Substitutions in a minibinder against a polyketide cyclase

The target was a polyketide cyclase from Nitrosopumilus cobalaminigenes: MKSFYLCRHSMLDRNDLFEISTNVDNFHNVMPNYFKSMDVIEDNTSEKIVLEKISFLGKTLDVKTKHIVLPPNLHGVFILSGPLSGTSFIENYESDDMGTKIIIQVSLQINGFLKFVPLIEKLISKKMNNVMNEFIISAESFSQRHLFYKS

The starting design was an 84-residue minibinder: EDIFDFDDDDDDDGGNSKGLSKMLYAILYELLIILKILRKNSAGSSPKTKKELDKLIDKAENLLDKGDVDEESVEEIAFQLMTQ

The predicted pose of the binder on its target:
């Protein structure tokens, strides 16, 4: 298991960004290139179990995840099945003077034959950084369209 | 300083393609080694599995021989290995 951080900044208000990130039912519309579908199969007060079709290493993979949402700022995502089972993302959304700072602690667990490939964690981290960049772009674009239609 | 430095100020618009190419080449080489080991130890596997391993080995060898290793091809081979 290898841990690393994904860190980004967005101009969006923290509550707006947090809502976009944690609205599981809509997230495939926010990031359709990476999250093909999101099917909530268990829904408790602060916890959801989701069947996801995600893009992983350029292909689609079916995974089961647990989402724990602690408003206003904490979102935990836990991979429960597949080759990355045991991987977690602890997402912290903090307001600052310029918008929102996003810090995600990734605890990466690779199972199966890929665990024997040196540098595979760097490739996976690169892909996760690309997903993070796309999320910031998509979230800011969504917010601009919403504000435009309101005005 | 390390064998592979993936963190060299790489912007998403392709700032350091030389470092990425070296990483992809190293990953592909290791994938090929693992595929060959799996193929050699596949005596109890179905003919379909053996054929799929041979196809992946051929693809990896062709990419390494040509020397122009693209990210999508490496990812495809890694994904297929992951699903074995």
């Amino acid at each position: 298991m290898k841990s690393f951080y994904l860190c980004r900044h967005s101009m969006l208000d923290r509550n707006d960004l947090f809502e976009i990130s944690t609205n599981v039912d809509n997230f495939h519309n926010v990031m359709p290139n990476y999250f093909k579908s999101m099917d909530v199969i268990e829904d408790n007060t602060s916890e959801k179990i989701v069947l996801e079709k995600i893009s992983f290493l350029g292909k689609t993979l079916d995974v089961k995840t647990k989402h724990i949402v602690l408003p206003p700022n904490l979102h935990g995502v836990f991979i429960l099945s597949g080759p990355l089972s045991g991987t977690s993302f602890i997402e912290n959304y903090e307001s600052d003077d310029m918008g929102t700072k996003i810090i995600i602690q990734v605890s990466l667990q690779i199972n199966g034959f890929l665990k024997f490939v040196p540098l595979i964690e760097k490739l996976i981290s690169k892909k996760m950084n690309n997903v993070m960049n796309e999320f910031i772009i998509s979230a800011e674009s969504f917010s601009q369209r919403h504000l435009f239609y309101k005005s | 300083e390390d064998i592979f430095d993936f963190d060299d100020d790489d912007d998403d618009d392709g700032g350091n393609s030389k470092g990425l190419s070296k990483m992809l080449y190293a990953i592909l080489y290791e994938l090929l080694i693992i595929l060959k080991i799996l193929r050699k130890n596949s005596a109890g596997s179905s003919p379909k599995t053996k054929k799929e391993l041979d196809k992946l080995i051929d693809k990896a060898e062709n990419l390494l021989d040509k020397g122009d290793v693209d990210e999508e091809s490496v990812e495809e081979i890694a994904f297929q290995l992951m699903t074995q």

The site was a hydrophobic surface bordered by lysines. Binder helix 1 ran along the target stretch from Phe113 to Lys126, presenting Leu20, Met23, Ile27, Glu30, Leu31, Ile34 and Leu38. From binder helix 3, Phe79, Leu81 and Met82 covered a patch including target Phe56, Leu61, Pro83, Phe113 and Leu114. Binder Glu71 and Glu75 formed salt bridges at the target's Lys126 and Lys127 edge, while binder Glu76 lay against target Lys59.

All structures and binding changes here came from a model's predictions for each variant, not from measurement. Each round modified the best design so far, called the reference.

1. Changing glutamate 75 to tyrosine in helix 3 reduced predicted binding. The glutamate had rested against target Leu57 and formed a salt bridge with Lys127, and the variant could not be placed reliably. A bulky, neutral ring was probably a poor replacement for that charge pair.

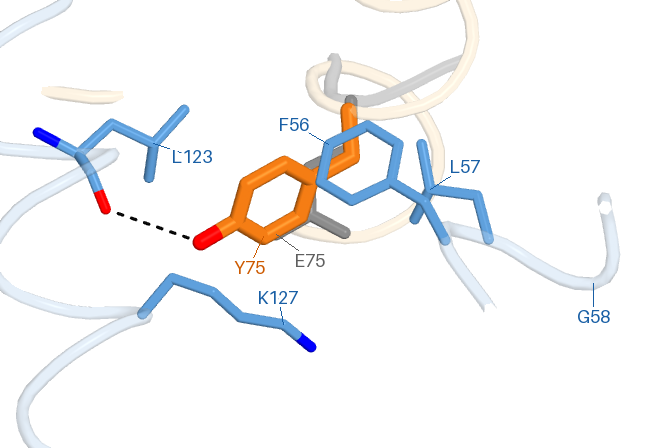
Glutamate 75 to tyrosine near target Leu57, Leu123 and Lys127, with the old side chain in gray, the new one in orange and target residues in blue. In every panel, a dashed line is a polar contact in that particular model; the text follows the consensus of the predictions, so the two can differ.

2. Leucine 31 to glutamate and leucine 38 to glutamine, both in helix 1, made the modelled interaction much weaker. The leucines had covered target Val117 and Phe113, respectively, and no dependable binding mode remained. Polar groups are costly to bury against such residues, although the loss could not be assigned to either substitution alone.

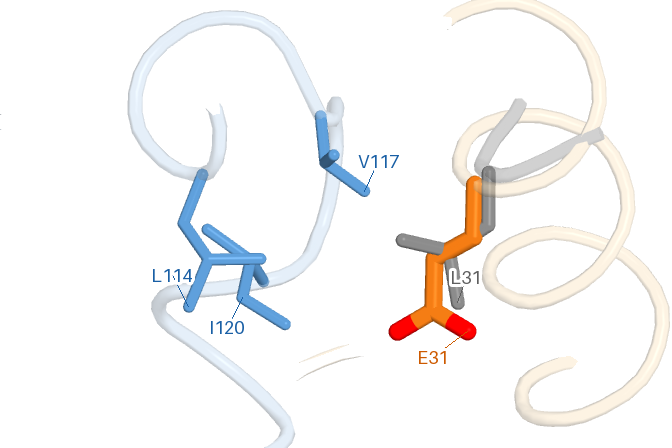
Leucine 31 to glutamate, overlaid on the earlier design's pose, with target Leu114, Val117 and Ile120.

3. With alanine 26 to isoleucine in helix 1, predicted binding was essentially unchanged. The alanine had only grazed target Leu119, whereas the isoleucine sat firmly against it. The extra hydrophobic contact brought no evident benefit and was not kept.

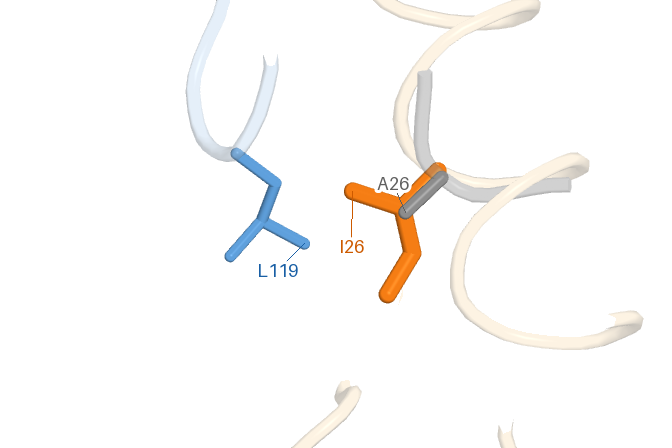
Alanine 26 to isoleucine beside target Leu119.

4. Phenylalanine 6 to proline, glutamate 71 to glutamine and glutamine 84 to proline were together predicted to diminish binding sharply. The complex became uncertain. Of the three original residues, only Glu71 had engaged the target steadily, bridging Lys126 and Lys127. Glutamine has a similar shape without the charge, so the lost salt bridges were the likeliest cause, though the two loop prolines may have contributed.

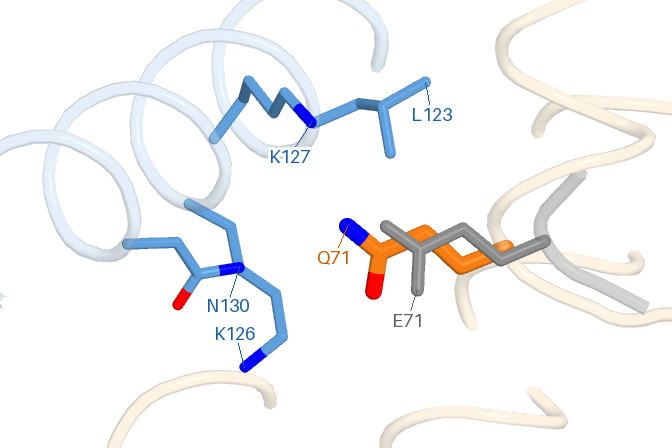
Glutamate 71 to glutamine with target Leu123, Lys126, Lys127 and Asn130.

5. A variant combining phenylalanine 4 to glutamate, aspartate 12 to asparagine and glutamate 71 to tryptophan was predicted to bind far worse. Its position on the target was unresolved. Neither loop residue had held a stable contact, so suspicion again fell on removing the acid that faced target Lys126 and Lys127, although that change was not isolated.

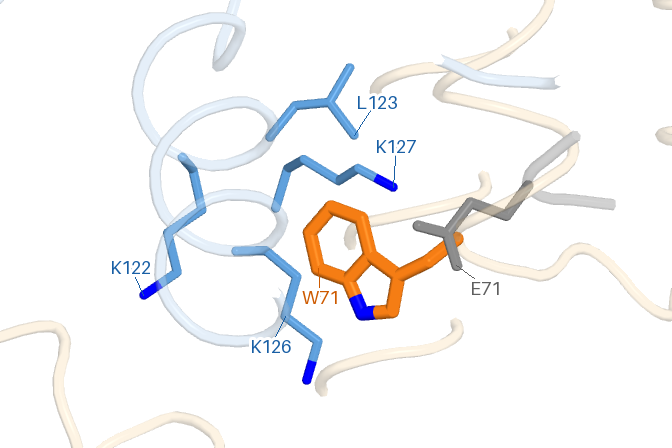
Glutamate 71 to tryptophan with target Lys122, Leu123, Lys126 and Lys127.

6. The modelled interaction got weaker on changing glutamate 76 to isoleucine in helix 3. The glutamate had leaned on target Lys59 without forming a salt bridge, and the variant gave no trustworthy geometry. A branched hydrophobic side chain may have been poorly suited to this charged border.

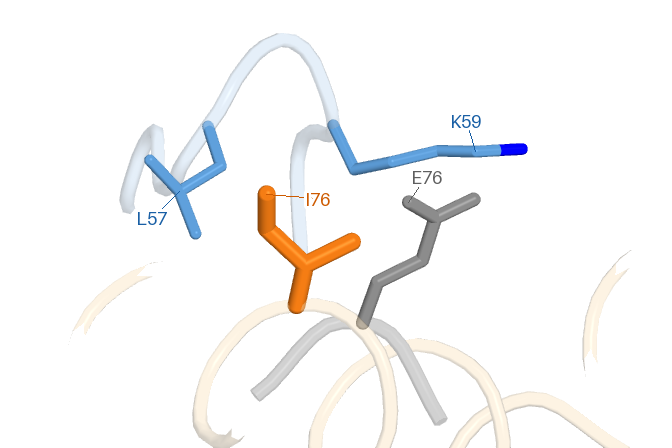
Glutamate 76 to isoleucine near target Leu57 and Lys59.

7. Phenylalanine 4 to isoleucine, in the binder's N-terminal loop, left predicted binding about the same. Previously without a lasting contact, the position gained a hydrogen bond to target Ser3. That bond joined the two backbones, so it said little about side-chain preference, and the starting design remained the reference.

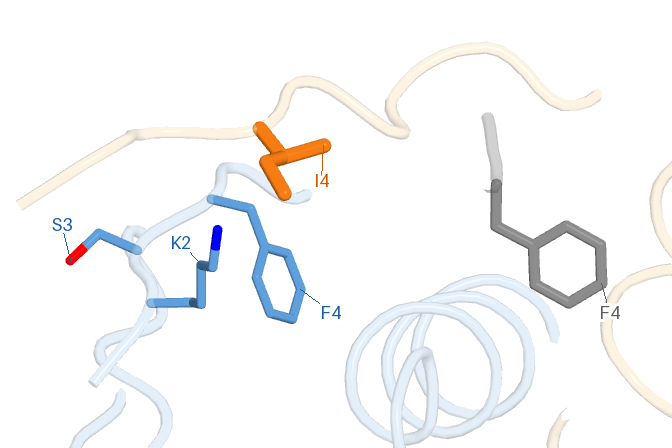
Phenylalanine 4 to isoleucine, with the old binder overlaid on the new pose, beside the target's Lys2, Ser3 and Phe4.

8. Predicted binding fell with isoleucine 27 to tyrosine and leucine 81 to valine. Binder Ile27 in helix 1 had contacted target Leu119 and Leu123, while Leu81 in helix 3 had met target Phe113. No convincing arrangement emerged afterwards. The tyrosine may have crowded the interface, or the shorter valine may have fallen short of its partner.

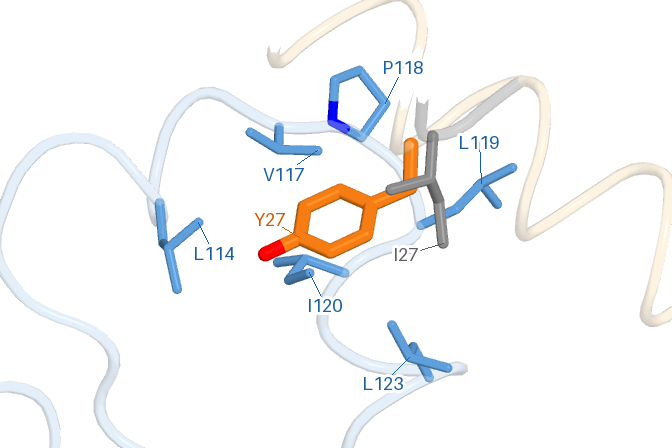
Isoleucine 27 to tyrosine, overlaid on the earlier design's pose, with target Val117, Leu119, Ile120 and Leu123.

9. Changing aspartate 10 to tyrosine made no appreciable difference to predicted binding. This loop position went from having no regular partner to brushing target Lys122, and the binder shifted on the target. So glancing a contact apparently offered little, and the substitution was dropped.

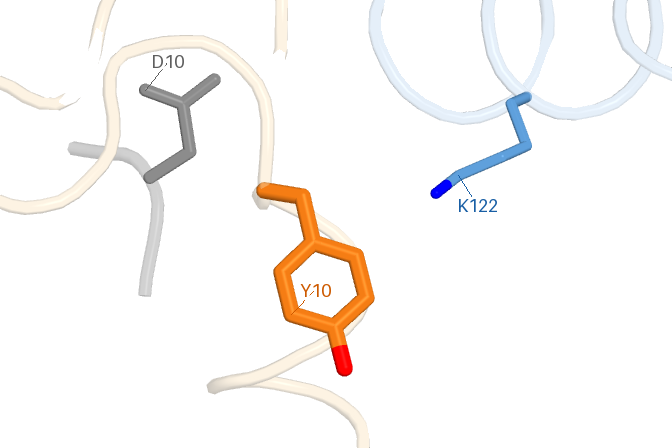
Aspartate 10 to tyrosine near target Lys122, with the old binder superimposed on the new pose.

10. Phenylalanine 4 to glutamate with methionine 82 to tryptophan left the modelled interaction about as strong as before. Binder residue 4 stayed unengaged. In helix 3, the tryptophan retained target Leu61, Pro83 and Leu114 but traded Phe56 for Gly82. The binder moved, bringing its Glu30 against target Val117 and Leu119. The patch seemed to accommodate the larger ring without rewarding it, and neither substitution was kept.

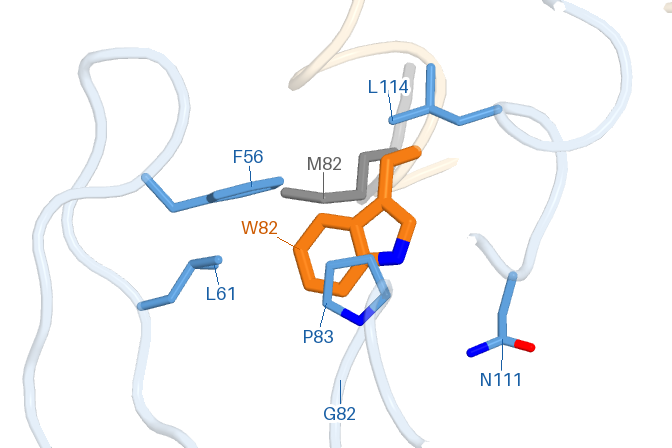
Methionine 82 to tryptophan among target Phe56, Leu61, Gly82, Pro83 and Leu114.

11. Glutamate 76 to serine was predicted to boost binding greatly. The serine gave up the contact with target Lys59 and made no steady one of its own. Over on helix 1, however, binder Glu30 gained contacts with target Val117 and Leu119, including a hydrogen bond to the Leu119 backbone. Since isoleucine at position 76 had hurt, removing the charge was not sufficient; a small polar residue perhaps let the helices settle better. This variant became the reference.

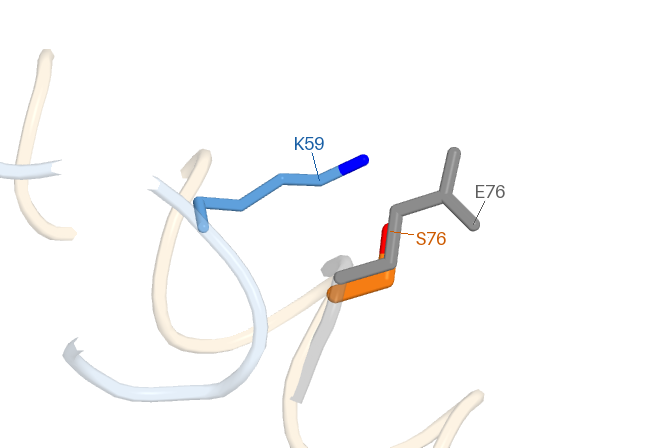
Glutamate 76 to serine beside target Lys59.

12. Changing isoleucine 34 to tryptophan in helix 1 reduced predicted binding severely. The isoleucine had lain against target Phe116, and the variant had no well-defined placement. The indole was probably too large for this part of the interface, despite being hydrophobic.

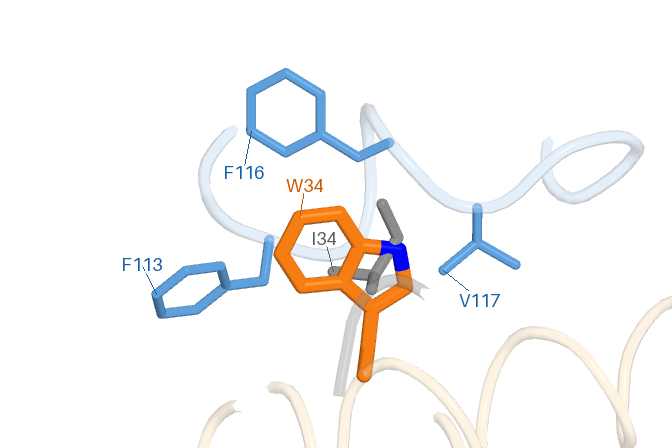
Isoleucine 34 to tryptophan with target Phe113, Phe116 and Val117.

13. Together, isoleucine 27 to serine, glutamate 30 to methionine and phenylalanine 79 to alanine greatly weakened the modelled interaction. In the reference, Ile27 had met target Leu119, Ile120 and Leu123, Glu30 had spanned target Val117 to Leu119, and Phe79 had covered target Leu57 and Lys59. The variant could not be positioned with any certainty. Stripping hydrophobic surface from both helices was a plausible cause, but the individual effects were inseparable.

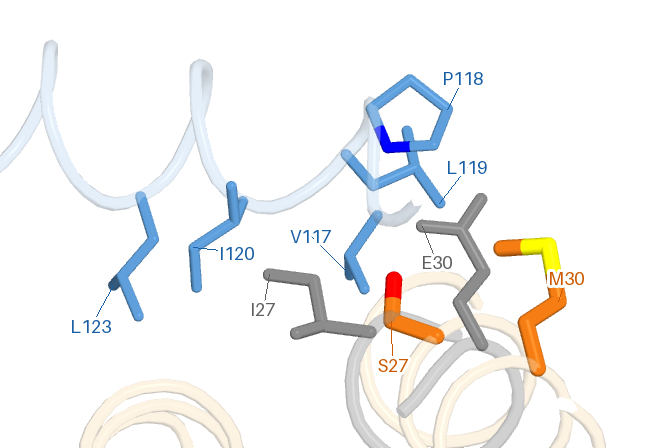
Glutamate 30 to methionine and isoleucine 27 to serine, overlaid on the earlier design's pose, with target Val117 to Ile120 and Leu123.

14. The combination of isoleucine 27 to alanine, leucine 31 to valine and isoleucine 34 to tryptophan was predicted to bind much worse. These helix 1 positions had covered target Phe116, Val117, Leu119, Ile120 and Leu123, and no reliable complex was obtained afterwards. The tryptophan had already been very damaging alone, so this round revealed little about the two smaller residues.

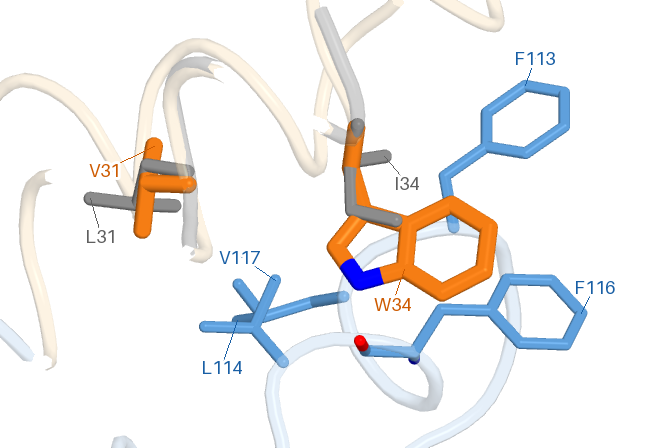
Isoleucine 34 to tryptophan and leucine 31 to valine, superimposed on the earlier design's pose, with target Phe113, Leu114, Phe116 and Val117.

15. Glutamate 30 to glycine, leucine 31 to methionine and threonine 83 to phenylalanine improved predicted binding. The glycine lost the hydrogen bond to target Leu119 and only skimmed Pro118, while the methionine preserved the contact with target Val117. In helix 3, the phenylalanine reached target Leu61 and Pro83 from a previously idle position. Elsewhere, binder Met23 gained target Leu119 and binder Ile27 gained target Val117, though binder Glu71 lost target Leu123. The added aromatic contact, a closer fit of helix 1, or both could explain the gain. All three substitutions were carried forward.

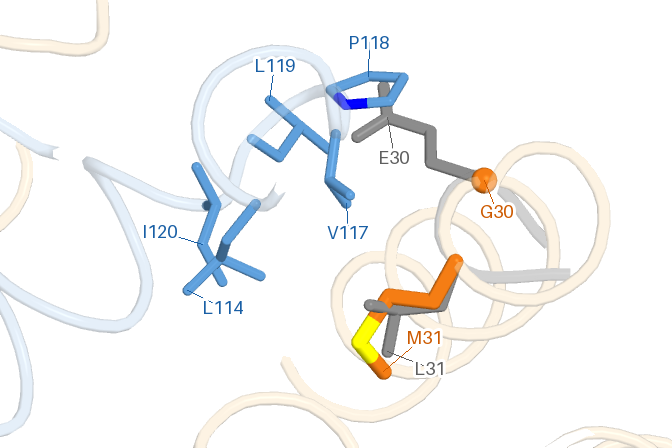
Glutamate 30 to glycine and leucine 31 to methionine with target Leu114 and Val117 to Ile120.

16. With leucine 20 to phenylalanine and glutamate 75 to aspartate, the modelled interaction got stronger. In helix 1, the phenylalanine kept the contact with target Lys126 and added Leu123. The shorter aspartate no longer packed along target Lys127 but retained both that salt bridge and the Leu57 contact. Unlike the tyrosine in round 1, it preserved the charge, which may be why it was accommodated. The pair entered the reference together, their separate contributions unknown.

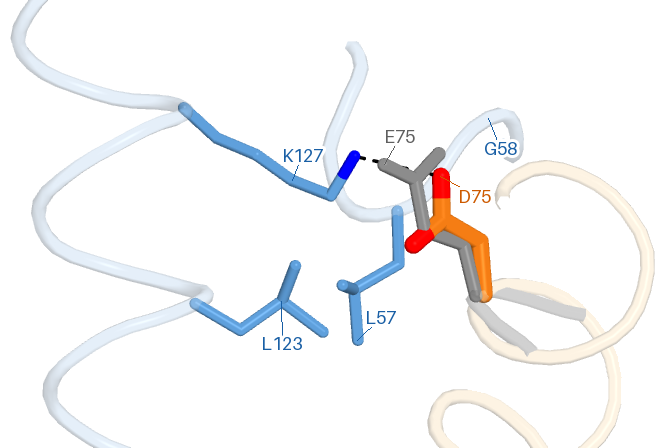
Glutamate 75 to aspartate near target Leu57, Gly58, Leu123 and Lys127.

17. Predicted binding held roughly level after aspartate 11 to proline, alanine 26 to isoleucine and phenylalanine 79 to tyrosine. The loop proline made a new contact with target Lys126, and the isoleucine again firmed up the contact with target Leu119. The tyrosine kept target Leu57 and Lys59 but exchanged Leu61 for a hydrogen bond to the Thr60 backbone. The new contacts yielded no clear net gain, so the reference stood.

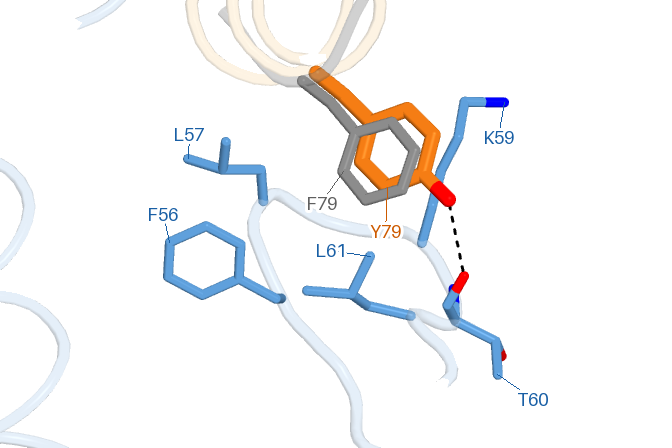
Phenylalanine 79 to tyrosine with target Leu57, Lys59, Thr60 and Leu61.

18. Isoleucine 3 to proline, aspartate 11 to proline and leucine 28 to asparagine left predicted binding effectively unchanged. Binder positions 3, in the loop, and 28, in helix 1, had no persistent partner before or after, and Pro11 merely grazed target Lys126. These residues apparently lay outside the working interface, and none was adopted.

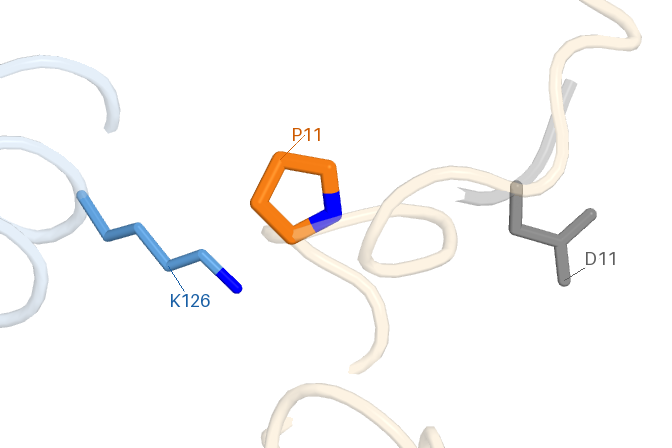
Aspartate 11 to proline near target Lys126, with the old binder overlaid on the new pose.

The best design came from round 16 and carried Phe20, Gly30, Met31, Asp75, Ser76 and Phe83. It had a confidently modelled interface and was predicted to bind far better than the start.

Its sequence was: EDIFDFDDDDDDDGGNSKGFSKMLYAILYGMLIILKILRKNSAGSSPKTKKELDKLIDKAENLLDKGDVDEESVDSIAFQLMFQ

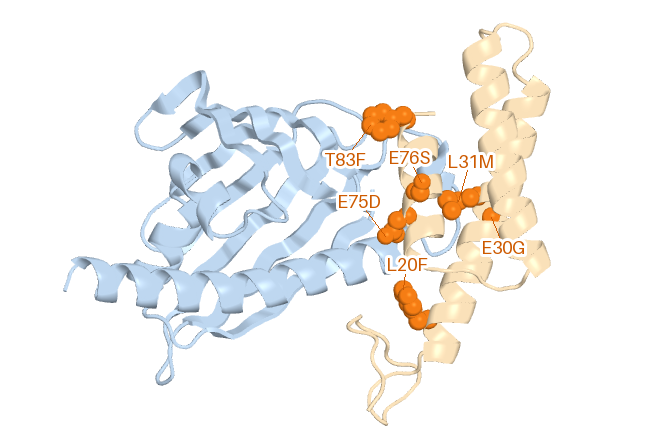
The whole final complex, with the target in pale blue, the binder in pale orange and side chains that differ from the start as orange spheres.

Against this target, the predictions favored two hydrophobic helical faces with acids at the lysine edge. On helix 1, binder Phe20, Met23, Ile27, Met31 and Leu38 followed the target from Lys126 to Phe113. On helix 3, binder Ala78, Phe79, Leu81, Met82 and Phe83 supplied aliphatic and aromatic cover around target Leu61, Pro83 and Leu114. Acids were favored at binder positions 71 and 75, facing target Lys126 and Lys127, and the clearest single gain came from a small, polar serine at 76.

The predictions argued against tryptophan at binder position 34, tyrosine at 75 and isoleucine at 76. Combined substitutions suggested, less firmly, avoiding a neutral residue at 71, a much larger or smaller one at 27, and polar ones at 31 and 38. Added contacts from the N-terminal loop or position 26 brought no clear predicted benefit.